The target is a Cro/Cl family transcriptional regulator from Gammaproteobacteria.

Target sequence: MSPIEVAVKAVGSQAALARELGVSAPFVSQMVSGVKNVPPGLCRAIEALTGGEVTAEQLRPDVFERVATESAA

Starting nanobody, numbered sequentially along the chain: QVKLEESGGGLVQAGGSLRLSCAASGSIRSYLAVGWFRQAPGKEREFVADIMFSRDRIYYADSVKGRFTIYRDNYKNTVYLQMNSLKPEDTAVYYCNALERETFQEYWGQGTQVTVSS

All structures and outcomes here are computed predictions, with no affinity measurements behind them.

## Step 1: Leu32Val and Phe104Tyr

Leu32Val in CDR1, together with Phe104Tyr in CDR3, was favored by the calculation. Position 32 stayed at the fringe of the interface, its faint contacts shifting from target Gly22 and Val23 to Val23 and Leu42. Tyr104 kept the phenylalanine's packing against target Val23 and Phe27, and added contact with Ser24 and a hydrogen bond to its backbone. The new hydroxyl is a plausible source of the gain, though neither mutation was tested alone. Both entered the current lead.

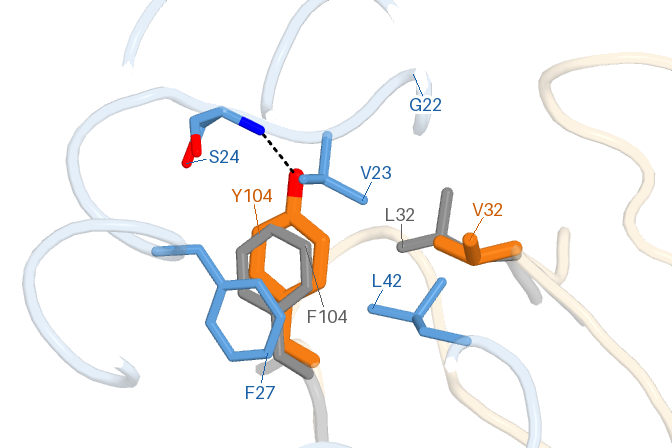
Leu32Val and Phe104Tyr near target Val23, Ser24, Phe27 and Leu42, with old side chains gray, new ones orange and target residues blue. Throughout, dashed lines are the polar contacts of just the one model drawn; some don't hold up in repeat predictions, and the text doesn't count them.

## Step 2: Met52Trp and Tyr104Val

Predicted affinity was lower with Met52Trp in CDR2 and Tyr104Val in CDR3. Met52 had rested on target Leu21 and Ala45; tryptophan also reached Glu20 and Leu49 and hydrogen-bonded to the Leu21 backbone. Val104, however, retained only target Phe27. Elsewhere, binder Arg55 gained a salt bridge to target Glu20, while binder Ser54 and Arg45 lost backbone hydrogen bonds to the target. Either mutation could have been responsible, and neither was kept.

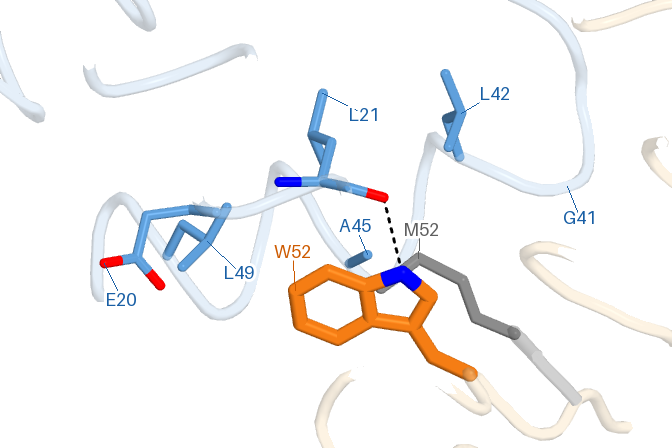
Met52Trp beside target Glu20, Leu21, Ala45 and Leu49.

## Step 3: Tyr59Arg

Tyr59Arg in CDR2 was strongly disfavored by the calculation. The tyrosine had lain against a target helix at Arg44, Ala45 and Ala48, and the variant could not be placed reliably. Losing a flat ring and bringing a positive charge near Arg44 may both have hurt.

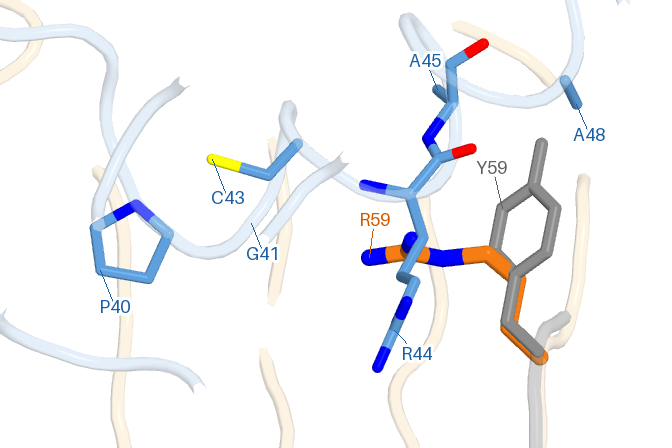
Tyr59Arg laid onto the earlier design's pose, near target Arg44, Ala45 and Ala48.

## Step 4: Tyr104Met

With Tyr104Met, the design was inferior by the score. Methionine still covered target Val23 and Phe27 but lost Ser24 and its hydrogen bond. Binder Arg101 gained a bond to the target's Gly22 backbone, while binder Arg55 lost one to Arg19. Hydrophobic contact alone apparently could not replace a ring with a polar tip.

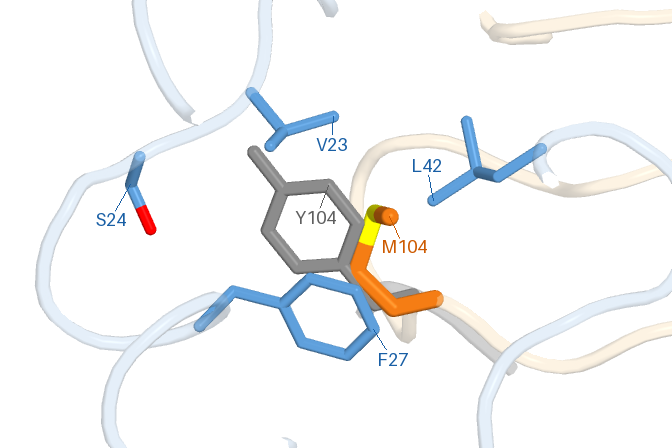
Tyr104Met near target Val23, Ser24 and Phe27.

## Step 5: Asn97Asp

Asn97Asp in CDR3 left predicted affinity essentially unchanged. Both side chains sat against target Pro40, suggesting that the similar shape mattered more than the added charge. The current lead kept Asn97.

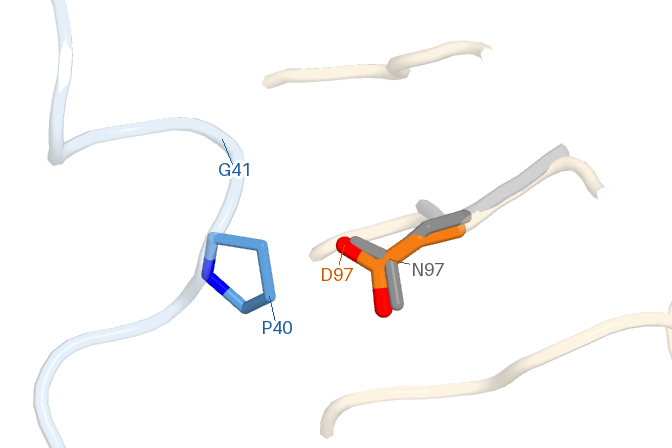
Asn97Asp beside target Pro40 and Gly41.

## Step 6: Arg55Tyr and Tyr59Leu

The CDR2 pair Arg55Tyr and Tyr59Leu gave a much lower predicted affinity. Arg55 had hydrogen-bonded to the backbone of target Arg19, and Tyr59 had covered target Arg44, Ala45 and Ala48. No dependable binding geometry emerged for the variant. The loss of the ring at 59 echoed step 3, but the two mutations' effects could not be separated.

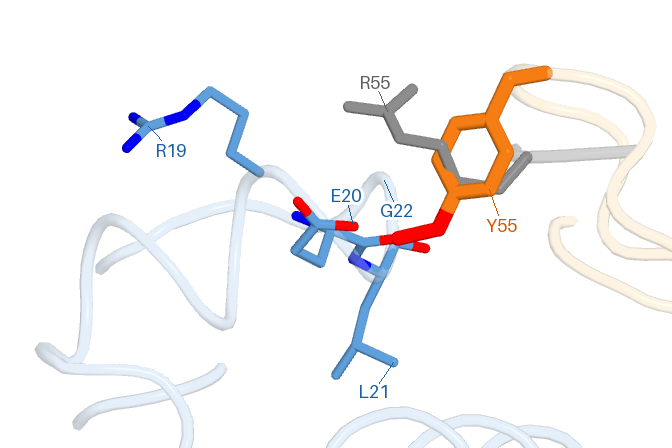
Arg55Tyr near target Arg19, Glu20, Leu21 and Gly22.

## Step 7: Asp50Arg

The calculation heavily disfavored Asp50Arg in CDR2. Aspartate had only grazed target Pro40, Gly41 and Arg44, yet with arginine the model found no convincing complex. A long, positive side chain may have crowded this spot or been repelled by Arg44.

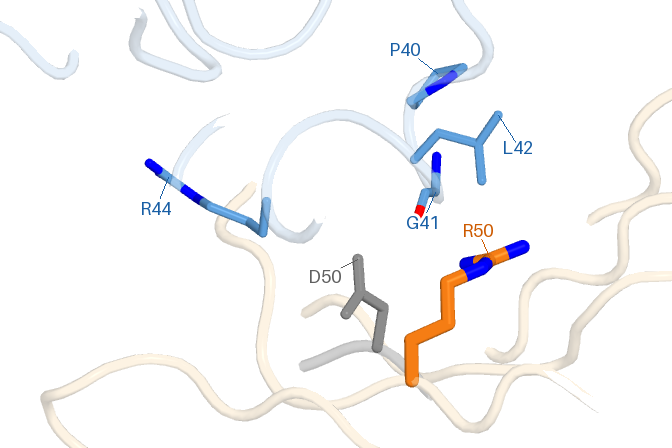
Asp50Arg facing target Pro40, Gly41 and Arg44.

## Step 8: Leu99Asn

Leu99Asn in CDR3 was superior by the score. Leucine had touched target Pro39 and Leu42, whereas asparagine kept only Pro39. Binder Val32 and Met52 now packed against Leu42, and binder Asp50 against Gly41, although Tyr104 no longer leaned on target Ser24. The smaller residue may have let its neighbors settle closer. Asn99 joined the current lead.

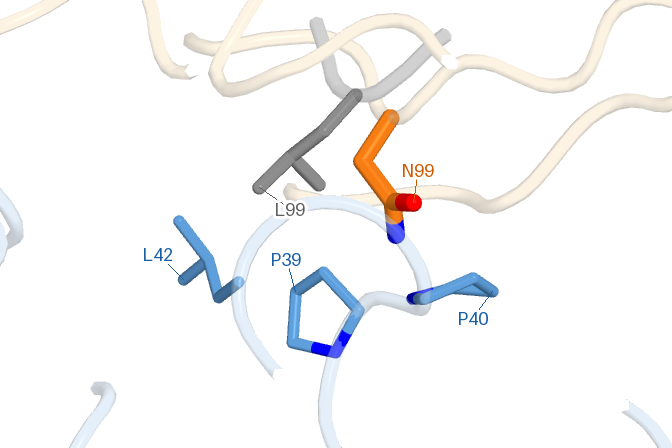
Leu99Asn near target Pro39, Pro40 and Leu42.

## Step 9: Ser54Ala

Predicted affinity was higher with Ser54Ala in CDR2. Serine had hydrogen-bonded to the backbone of target Leu21 and rested on Gly22, while alanine merely brushed both. A backbone hydrogen bond from binder Thr103 to target Lys36 also disappeared. The contacts did not explain the gain, but Ala54 was carried forward.

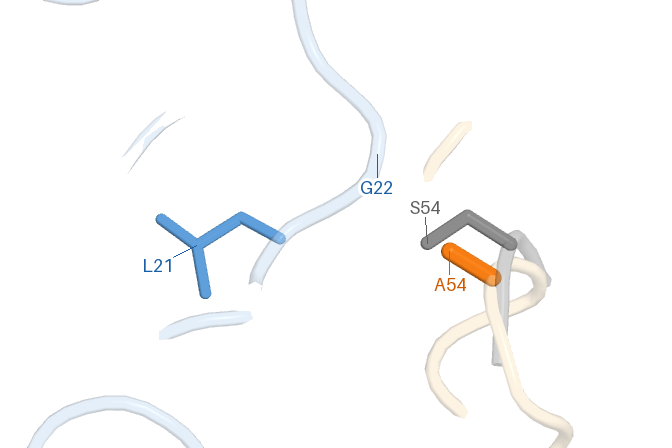
Ser54Ala beside target Leu21 and Gly22.

## Step 10: Asn97Leu

Asn97Leu was disfavored by the calculation. Leucine kept the contact with target Pro40, binder Asn99 gained a bond to the target's Gly41 backbone, and Tyr104 reached target Pro39. However, binder Val32, Asp50 and Arg101 lost their contacts with target Leu42, Gly41 and Gly22, respectively. Since aspartate had been tolerated, position 97 seemed to prefer a compact polar residue.

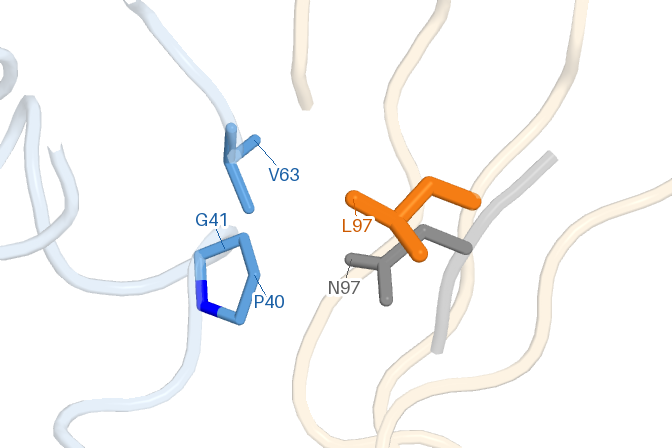
Asn97Leu near target Pro40, Gly41 and Val63.

## Step 11: Tyr104Val

Tyr104Val, this time alone, was far inferior by the score. Valine touched target Phe27, Lys36 and Pro39, giving up Val23 and the Ser24 hydrogen bond. Binder Asp50 and Arg101 also lost their hold on target Gly41 and Gly22. The short, branched side chain probably could not span the tyrosine's site. This mutation may therefore have contributed to the loss in step 2.

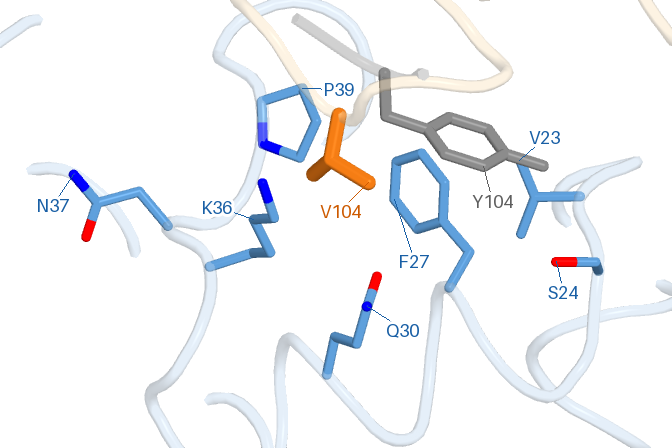
Tyr104Val among target Val23, Ser24, Phe27, Lys36 and Pro39.

## Step 12: Asp50Tyr

Asp50Tyr brought a far lower predicted affinity. Aspartate had packed against target Gly41; tyrosine added Pro40 and a hydrogen bond to the Gly41 backbone. Meanwhile, binder Val32 lost target Leu42, and binder Arg101 lost its bond to Gly22. The bulky ring may have made its local contacts at the expense of the overall fit.

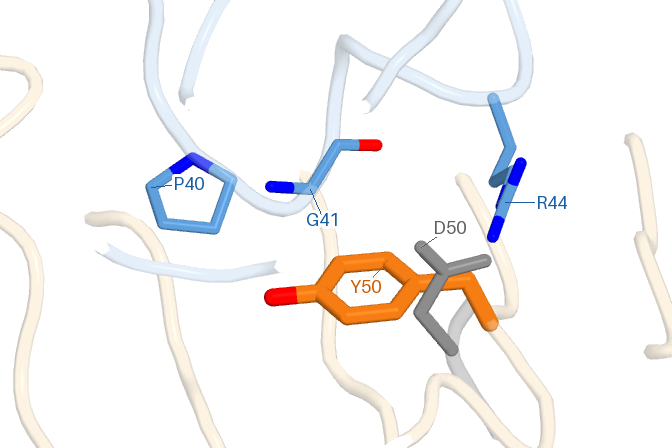
Asp50Tyr beside target Pro40, Gly41 and Arg44.

## Step 13: Asn99Tyr and Tyr104Gln

Combining Asn99Tyr and Tyr104Gln in CDR3 was sharply disfavored by the calculation. Asn99 had touched target Pro39, and Tyr104 had engaged target Val23, Ser24 and Phe27, but the variant's placement was too uncertain to assign contacts. Added bulk at 99 and the missing ring at 104 were both plausible causes.

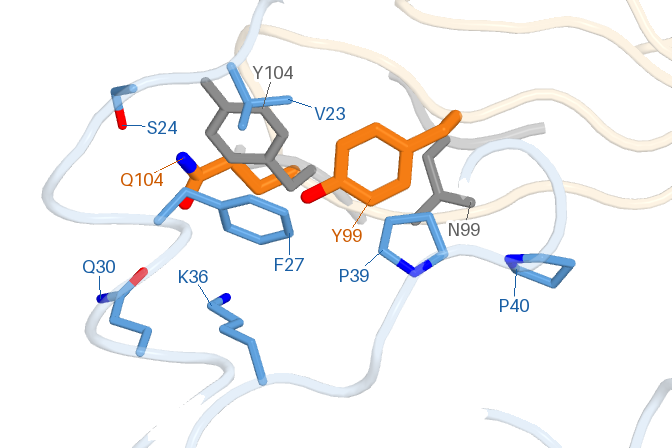
Asn99Tyr and Tyr104Gln near target Val23, Ser24, Phe27 and Pro39.

## Step 14: Asp50Leu

By the score, Asp50Leu was greatly inferior. Where aspartate had met target Gly41, leucine yielded no trustworthy model of the complex. Leucine branches like aspartate but is bulkier and nonpolar, so either size or lost polarity could have mattered.

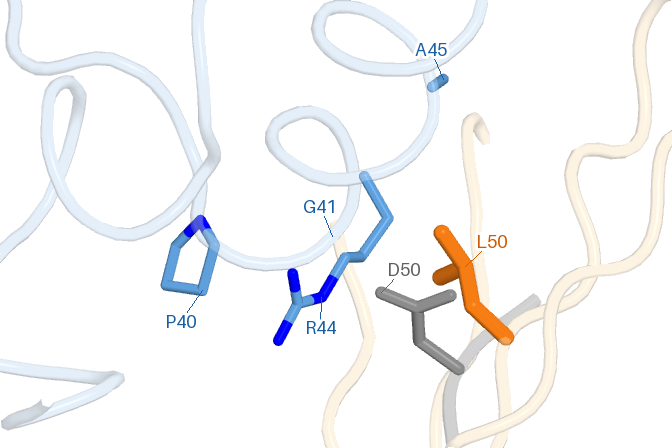
Asp50Leu near target Pro40, Gly41, Arg44 and Ala45.

## Step 15: Asp50Glu

Predicted affinity was much lower for Asp50Glu. Glutamate preserved the charge and the contact with target Gly41, and also reached Arg44, so lost contacts did not account for the drop. Every replacement tried at 50 was larger than aspartate, which suggests a tight spot where the right charge is not enough.

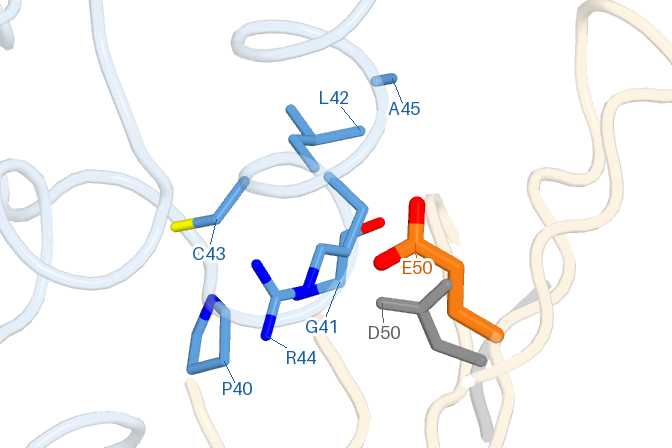
Asp50Glu beside target Gly41 and Arg44.

## Step 16: Arg57Pro

The calculation disfavored Arg57Pro in CDR2. Arginine had formed a salt bridge with target Glu20, whereas proline made no persistent contact. The missing charge pair was a likely cause, though proline may also have strained the binder's backbone.

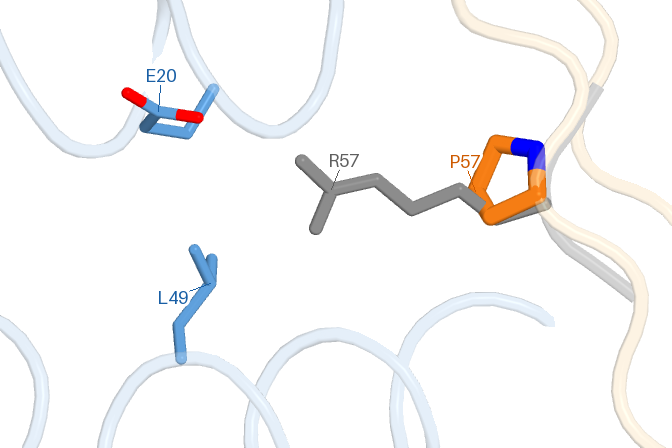
Arg57Pro near target Glu20 and Leu49.

## Step 17: Tyr104Ser

Tyr104Ser was inferior by the score. Serine lost target Val23 and Ser24, kept Phe27, touched Lys36 and hydrogen-bonded to the Asn37 backbone. Binder Val32 gained contact with target Phe27, and the binder's Glu102 backbone bonded to Lys36. These new contacts may explain why the loss was milder than with valine, but a hydroxyl without the ring's reach did not match tyrosine.

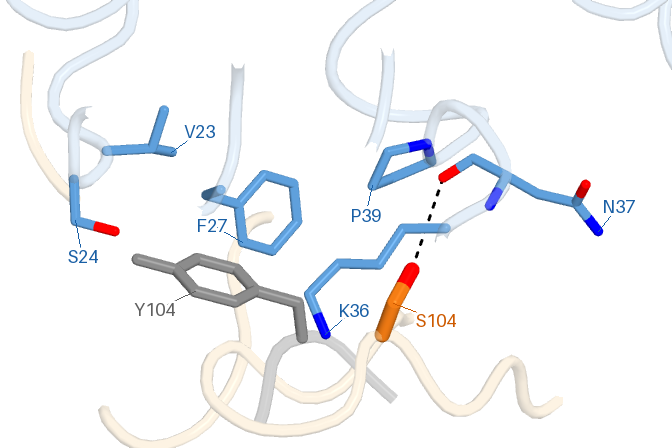
Tyr104Ser among target Val23, Ser24, Phe27, Lys36 and Asn37.

## Overall best design

The best design came from step 9 and carried Leu32Val, Ser54Ala, Leu99Asn and Phe104Tyr. It was far superior to the starting nanobody by the score, with moderate confidence in the predicted interface.

Final sequence: QVKLEESGGGLVQAGGSLRLSCAASGSIRSYVAVGWFRQAPGKEREFVADIMFARDRIYYADSVKGRFTIYRDNYKNTVYLQMNSLKPEDTAVYYCNANERETYQEYWGQGTQVTVSS

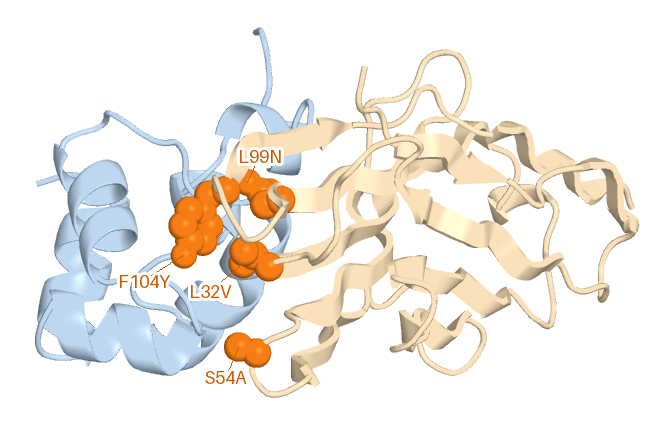
The final complex, with the target pale blue, the binder pale orange and side chains that differ from the start as orange spheres.

## What this target wants

The predictions favor two tyrosines on the binder: Tyr104, covering target Val23 and Phe27 and bonding to the Ser24 backbone, and Tyr59, lying along target Arg44, Ala45 and Ala48. Near target Pro39 to Leu42, they favor compact binder side chains, namely Asp50, Asn99, and asparagine or aspartate at 97. Binder Val32 and Met52 supply hydrophobic contact with target Leu42, and alanine is preferred to serine at 54.

Binder Arg55 and Arg57 provide positive charge opposite target Glu20, and binder Glu106 pairs with target Arg60. Framework residues Phe37, Arg45, Phe47 and Trp108 cover the target's Val63 and Phe64 patch, although neither they nor Glu106 were varied.

The calculations argue against enlarging position 50, removing either tyrosine ring, or placing leucine at 97 or proline at 57. Extra contacts at the mutated residue were a poor guide here, since some predicted gains came with fewer of them and some large losses with more.